# Designing an antibody Fv against a Rhodococcus DUF3558 protein

The target is a DUF3558 domain-containing protein from an unclassified Rhodococcus.

Target sequence, possibly a single domain: MSGTAEPVAMELFDPCIVVPDEAIRAAGADPAVVVDQLTVPLDDTWKWCTWKGSDQFLTVFSTTRTLDALRTSPTSDRFSAVDDLGVGAFSFRDRGDQQLAACSIAFDWREGSVVFRAERNLASSVTADVCAVARTGAQAFASSIPR

Starting Fv, with heavy chain (HC) and light chain (LC) each numbered sequentially: VH: EVKLEESGGGLVQPGGSMKLSCAASGFTFSDYRMDWVRQSPEKGLEWVAEIRSKADNYAIHYAESVKGRFTVSRDDSKSSVYLQMNSLRAEDTGIYYCSGADLAYWGQGTLVTVSA VL: QVVLTQSPGIMSASPGEKVTITCSASSSVSKMYWFQQKPGTSPKLWIYSTSNLASGVPARFRGSGSGTSYSLTISRMEAEDAATYYCQQFTRDSVTFGGGTKLEIK

Predicted complex (target, then binder):
């Protein structure tokens, strides 16, 4: 309930709880299959959840970092504007990702930013279009959840 | 196939000048930042300069050791990046690599020797 | 500027041995990159974003670490793995490399 006397002091929503099943399925992942895919420790300005699909994994991040901060990250590149997720939304890749194995979509959400990241499932014979997957999931999330 | 080809290296006296070129193909050059990295037995791999893509306003950064002496530039219409080196010193001697896509692609290198 | 210190500087390993090469950063970095270089060739991106194998890199390689401590591990040494390995990191306006670790086959 917005406007309570106890503001959401946690500042970050938990994607495992908040991301609707419809957005997870739209990104080709299974809402019932949460995986513990911890590749790099993140500080307390991030929360995330990863779901497995047949062809890709979806990770959704909630962060207090701004879009400007994300766009200036020294480990990301190939920033491209995304015009259907609000002002300043963009896609980006990991630096060094020659095979386009992952794609991230960042957009403003409430007090911070949300990132939808899709990664190829290497066990699949299908080469997923991970930017398209991440964008579809992000659009479904944005249309399903009040800002 | 991604291909990066450096040229312009050679022998030069201290205090002299030299311009290196790198021609790129096999990828959408204008989308990627480009870097110069050099290598010597004494210092190993040493980053020299970057020039970012148009999307990042062609931002340029230099290693401290070359600031004020080296100038990086690019020509997206020719898929080429350049390194103008002035006031060369003995410690600038090395193999100079052109590298792209965040150091994912490397050329074969061109040797620069600064010797009296 | 972030200084990367690799250890050891040189090492030998027999076929089938586990190999670990470390990279220590003078201040915290978010991700580490690794390059393989063989004599007479240019460096090749080997591991990006700490743990991701570049295209064509054998599955016996792994990258790990966080903060100031990172490593590259080969689960079972092969003769073709003999090379020099460099760690590398990005900052907002610069790039730095480690001094390299020369890995030889016994």
């Amino acid at each position: 309930m917005s406007g309570t006397a106890e503001p959401v002091a946690m500042e970050l929503f938990d994607p495992c709880i908040v991301v609707p099943d419809e957005a997870i399925r739209a990104a080709g992942a299974d809402p019932a299959v949460v995986v513990d895919q911890l590749t790099v420790p993140l500080d307390d300005t991030w929360k995330w959840c990863t779901w497995k699909g047949s062809d890709q994994f979806l990770t959704v991040f909630s962060t207090t970092r701004t879009l400007d901060a994300l766009r200036t990250s020294p480990t990301s590149d190939r920033f491209s504007a995304v015009d259907d997720l609000g002002v300043g939304a963009f896609s980006f890749r990991d630096r060094g990702d020659q095979q386009l194995a992952a794609c991230s979509i960042a957009f403003d959400w409430r007090e911070g930013s949300v990132v939808f990241r899709a990664e190829r499932n290497l066990a699949s014979s299908v080469t997923a279009d991970v930017c398209a997957v991440a964008r579809t999931g992000a659009q479904a999330f944005a249309s399903s959840i009040p800002r | 196939e991604v291909k990066l080809e450096e040229s312009g290296g050679g022998l030069v006296q201290p205090g002299g000048s030299m311009k290196l070129s790198c021609a790129a193909s096999g990828f959408t050059f204008s989308d990627y930042r480009m870097d110069w990295v050099r290598q010597s037995p004494e210092k190993g791999l040493e980053w020299v300069a970057e020039i970012r893509s148009k999307a990042d306003n062609y931002a340029i950064h230099y290693a401290e050791s070359v600031k004020g002496r080296f100038t990086v530039s690019r020509d997206d219409s020719k898929s080429s990046v350049y390194l103008q080196m002035n006031s060369l010193r003995a410690e600038d001697t090395g193999i100079y690599y052109c590298s792209g896509a965040d150091l994912a692609y490397w050329g074969q290198g061109t040797l620069v020797t600064v010797s009296a | 500027q972030v200084v990367l210190t690799q250890s050891p500087g040189i090492m030998s390993a027999s076929p089938g041995e586990k190999v670990t090469i470390t990279c220590s950063a003078s201040s915290s970095v978010s991700k580490m990159y690794w390059f393989q270089q063989k004599p007479g060739t240019s460096p090749k991106l080997w591991i990006y974003s700490t743990s991701n194998l570049a295209s064509g890199v054998p599955a016996r390689f792994r990258g790990s670490g966080s903060g100031t401590s990172y490593s590259l591990t080969i689960s079972r040494m092969e003769a073709e793995d003999a090379a020099t390995y460099y760690c590398q990191q990005f900052t907002r306006d610069s790039v730095t490399f480690g001094g390299g670790t020369k890995l030889e086959i016994k």

Every structure and effect on binding below is a prediction model's presumably reasonable guess, and none has been measured.

## 1. LC S55N

LC S55N is predicted to be neutral, so the starting design remains the current lead. Serine and asparagine, both small and polar, rest against target Q99 from this CDR-L2 position. Elsewhere, LC Y48 loses contact with target D94 at no apparent cost.

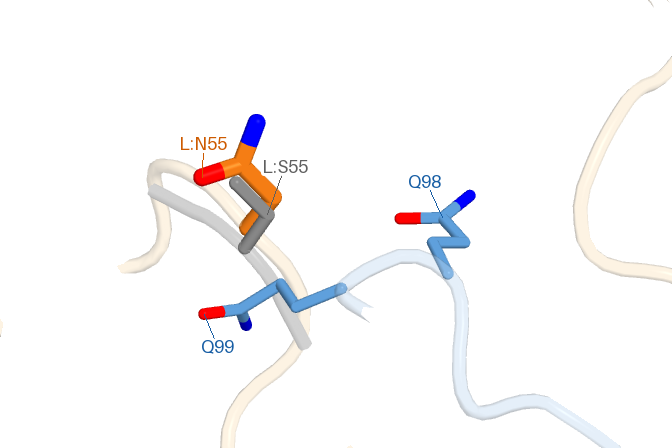
LC S55N with target Q98 and Q99, showing the old side chain in gray, the new one in orange and target residues in blue. The close-ups each come from a single predicted structure, whose polar contacts are dashed; a bond that most other predictions lack is treated as absent in the text.

## 2. HC D102Y + LC K31H

The mutant HC D102Y + LC K31H ranks far worse and is dropped. In the current lead, HC D102 in CDR-H3 forms a salt bridge with target R95, while LC K31 in CDR-L1 lies against target T75. The mutant cannot be placed reliably on the target. Trading the bridging carboxylate for a bulky ring is a plausible cause, but the two substitutions cannot be separated here.

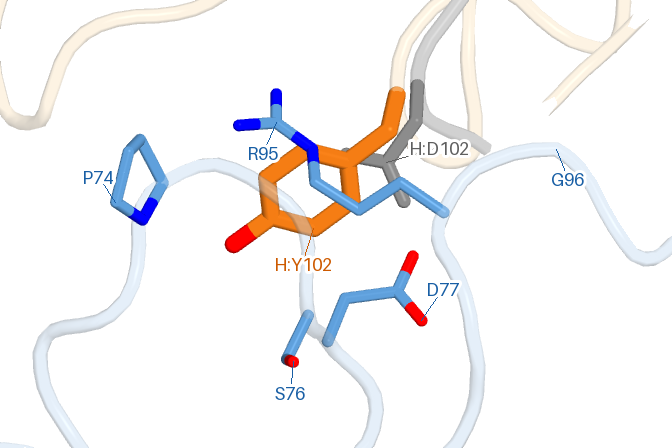
HC D102Y laid onto the earlier design's pose, with target P74, S76, D77, R95 and G96.

## 3. HC R33E

HC R33E is predicted to improve binding and gives the new lead. The CDR-H1 arginine presses against target R95, putting like charges together, whereas glutamate forms a salt bridge with it. Replacing repulsion with attraction probably explains the gain.

The surroundings adjust too. Target R95 gains a salt bridge with HC E50 and a hydrogen bond between its backbone and LC Y33, although the positive HC R52 is now close by. LC Y33 loses contact with target T75, as does LC Y48 with target D94.

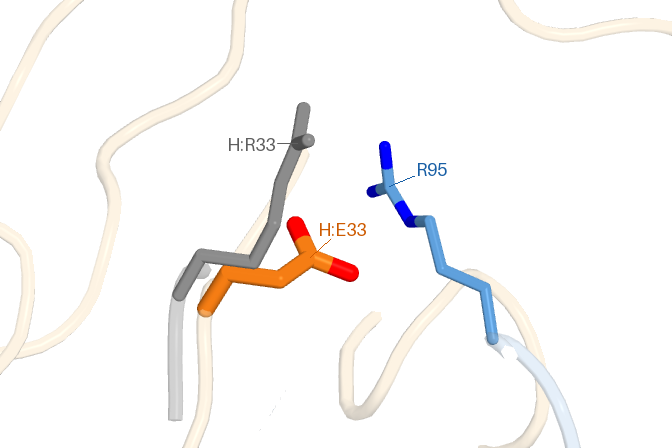
HC R33E with target R95.

## 4. HC A104F

HC A104F is predicted to be strongly deleterious and is not kept. The CDR-H3 alanine sits against target Q98, and with phenylalanine no dependable binding arrangement emerges. A space that accommodates a methyl group may be too tight for an aromatic ring.

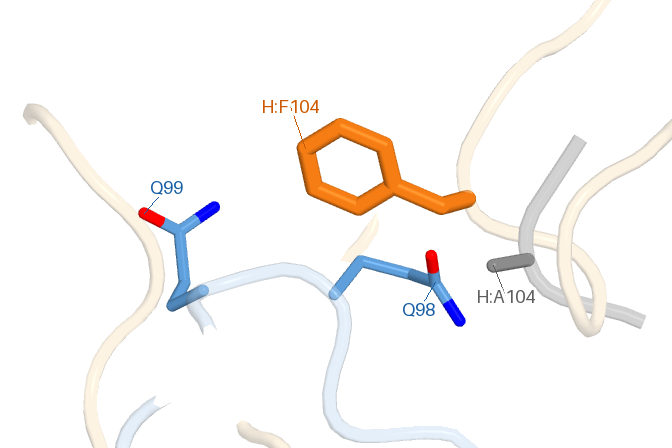
HC A104F with target Q98 and Q99.

## 5. HC Y32R + HC A104G

With HC Y32R + HC A104G, the design ranks far better, and both substitutions join HC R33E in the current lead. In CDR-H1, the tyrosine only grazes target R78. Arginine forms a salt bridge with target D77 and a hydrogen bond with target Q98, and lies against R78 despite their shared charge. Glycine at HC 104 gives up most of alanine's contact with target Q98.

The new polar contacts are an appealing explanation, but glycine may also give CDR-H3 useful room or flexibility. The credit belongs to the pair.

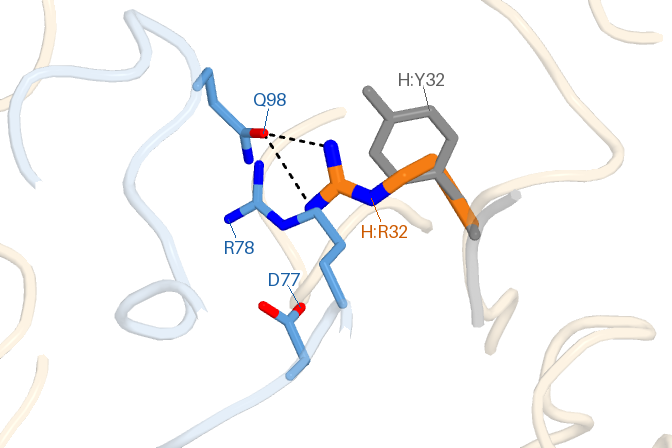
HC Y32R with target D77, R78 and Q98.

## 6. LC S49T + LC F90S

LC S49T + LC F90S is predicted to impair binding severely, so the current lead stands. LC S49 in CDR-L2 just brushes target D94 and R95, while LC F90 in CDR-L3 packs against target P74 and R95. The mutant's placement is too uncertain to read contacts from. Serine cannot supply the ring's broad nonpolar surface, which may explain the drop, though the branched threonine could contribute.

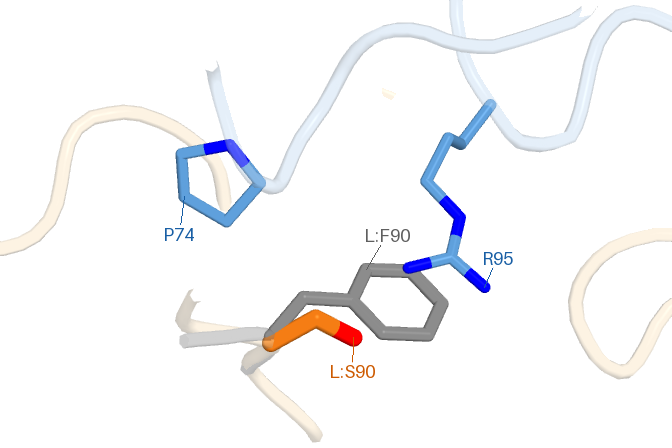
LC F90S laid onto the earlier design's pose, with target P74 and R95.

## 7. HC A101L

HC A101L ranks far worse and is discarded. This CDR-H3 alanine hydrogen-bonds to target Q98 through its backbone, whereas leucine makes no consistent target contact.

Elsewhere, HC R32 loses its hydrogen bond to target Q98, and HC D102 loses its salt bridges with target R78 and R95. New backbone hydrogen bonds, from HC D102 to target G96 and from HC L103 to target Q98, do not compensate, nor does renewed contact between LC Y33 and target T75. The larger side chain seems to rearrange the loop at its neighbors' expense.

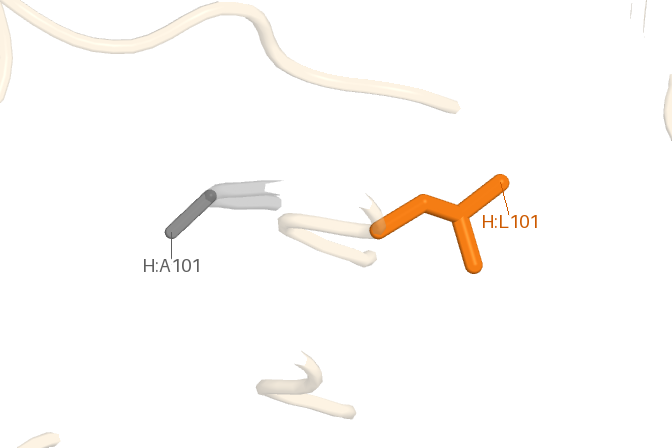
HC A101L, with the old binder laid onto the new pose and no target residue near enough to draw.

## 8. LC S30V

The predicted effect of LC S30V is neutral, and the current lead keeps its serine. Valine turns a glancing CDR-L1 contact with target T75 into fuller packing, but this small nonpolar addition appears to count for little.

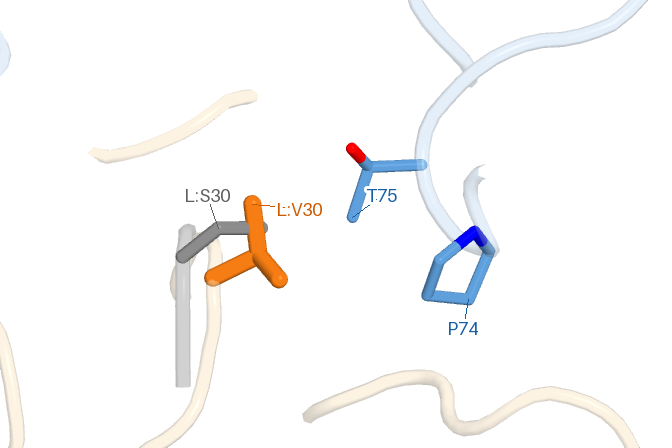
LC S30V with target P74 and T75.

## 9. HC D102T

HC D102T is predicted to be highly deleterious, so aspartate stays. In the current lead, it forms salt bridges with target R78 and R95 and a hydrogen bond to the backbone of target G96, while sitting near the like-charged target D77. Threonine hydrogen-bonds to D77 and touches R95 and G96, but has no charge to offer the arginines. Their attraction apparently outweighs the nearby repulsion.

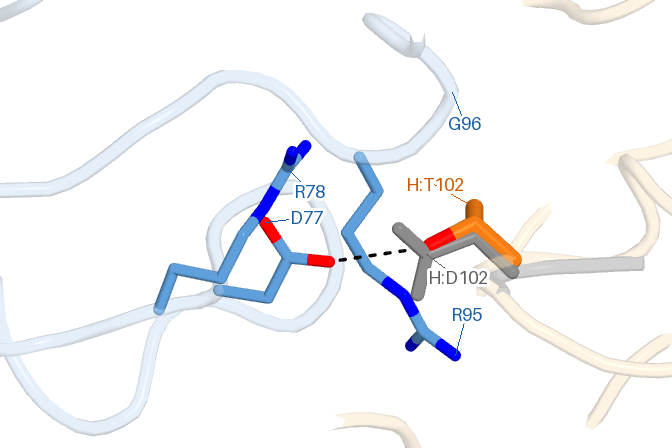
HC D102T with target D77, R78, R95 and G96.

## 10. LC K31L

LC K31L ranks about level with the current lead and is not adopted. Leucine preserves lysine's packing against target T75 and also reaches target V40. The positive charge therefore seems dispensable, and the extra hydrophobic contact brings no clear reward.

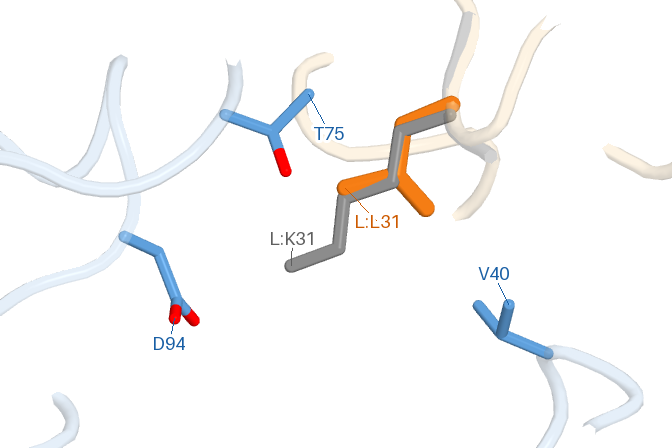
LC K31L with target V40, T75 and D94.

## 11. HC R32L + LC K31S

Together, HC R32L + LC K31S are predicted to impair binding greatly, and neither is carried forward. Leucine loses arginine's salt bridge with target D77 and hydrogen bond with target Q98, and scarcely reaches target R78. Serine keeps only a faint contact with target T75.

In CDR-H3, the backbone hydrogen bond to target Q98 passes from HC A101 to HC G104, and HC D102 loses its bonds to target R78 and G96. Since LC 31 tolerates leucine, losing HC R32 is the likelier cause, although the shorter serine may also matter.

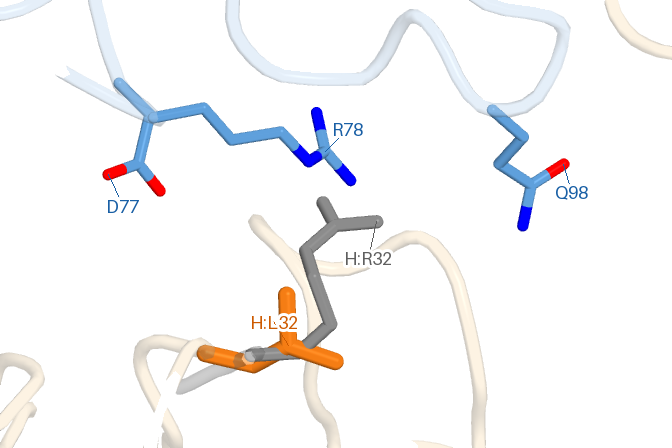
HC R32L with target D77, R78 and Q98.

## 12. LC Y48H + LC S49Q

The mutant LC Y48H + LC S49Q ranks far worse, leaving the current lead unchanged. The framework residue LC Y48 lies against target G96 and D97 and hydrogen-bonds to the latter, while LC S49 skims target D94 and R95. No trustworthy complex is predicted for the mutant. Histidine may be too short to replace tyrosine, or glutamine may crowd the target loop.

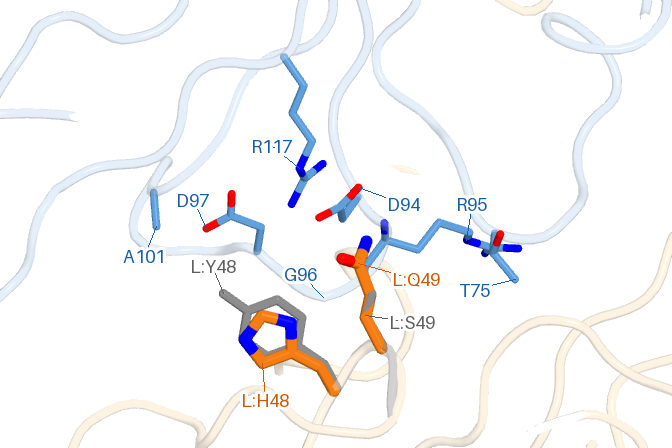
LC Y48H + LC S49Q laid onto the earlier design's pose, with target T75, D94, R95, G96, D97, A101 and R117.

## 13. LC F90D

LC F90D is predicted to be strongly deleterious and is set aside. It removes the ring that meets target P74 and R95, and the Fv no longer has a well-defined position. Aspartate might seem a natural partner for R95, but HC E33, E50 and D102 already engage that charge. This position probably needs nonpolar surface instead.

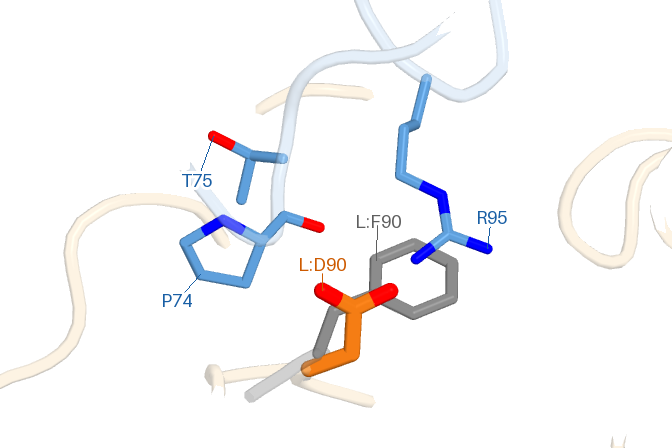
LC F90D laid onto the earlier design's pose, with target P74, T75 and R95.

## 14. LC F90R

LC F90R also ranks far worse, so phenylalanine stays. The mutant's contacts are again uncertain, but arginine would bring a like charge toward target R95. Because both charges fare badly here, as does serine in a double mutant, lost aromatic packing against target P74 and R95 is the simplest shared explanation.

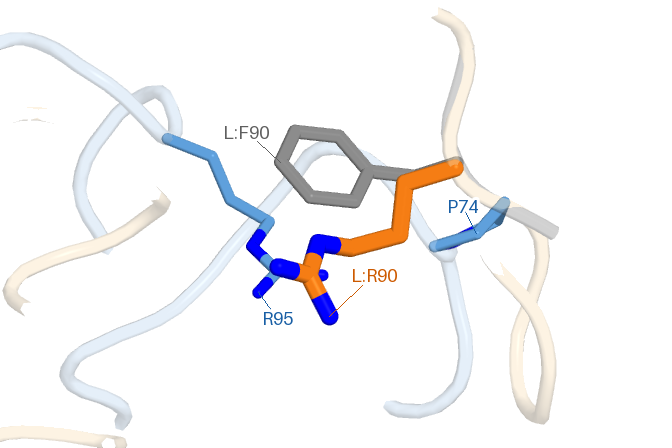
LC F90R laid onto the earlier design's pose, with target P74 and R95.

## The final design and what this target wants

The best design carries HC Y32R + HC R33E + HC A104G. It ranks far better than the start, and its interface is predicted with confidence.

Final sequence: VH: EVKLEESGGGLVQPGGSMKLSCAASGFTFSDREMDWVRQSPEKGLEWVAEIRSKADNYAIHYAESVKGRFTVSRDDSKSSVYLQMNSLRAEDTGIYYCSGADLGYWGQGTLVTVSA VL: QVVLTQSPGIMSASPGEKVTITCSASSSVSKMYWFQQKPGTSPKLWIYSTSNLASGVPARFRGSGSGTSYSLTISRMEAEDAATYYCQQFTRDSVTFGGGTKLEIK

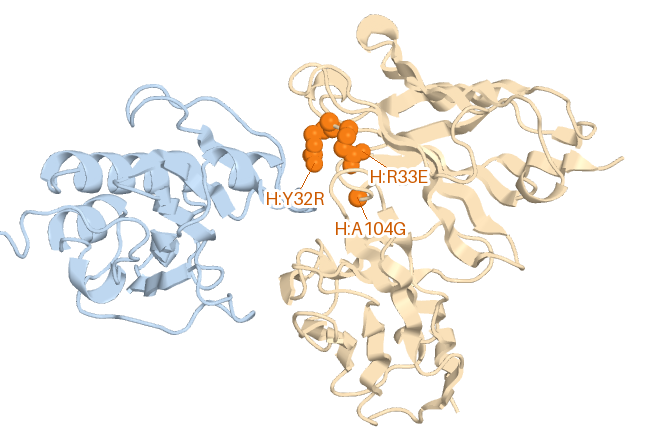
The whole final complex, with the target in pale blue, the binder in pale orange and side chains that differ from the start as orange spheres.

The predictions favor a heavy chain that complements the charges on the target's loops. Acidic side chains at HC 33, 50 and 102 surround target R95, with HC D102 also reaching target R78, and arginine at HC 32 links target D77 and Q98. Small residues suit HC 101 and 104, beside Q98. From the light chain, the predictions favor keeping the aromatics, with LC F90 against target P74 and R95, LC Y33 against R95, and LC Y48 against target G96 and D97.

They argue against a positive charge at HC 33, bulk at HC 101 or 104, loss of the acid at HC 102, and either charge at LC 90. The single substitutions tried at LC 30, 31 and 55 leave predicted binding about the same.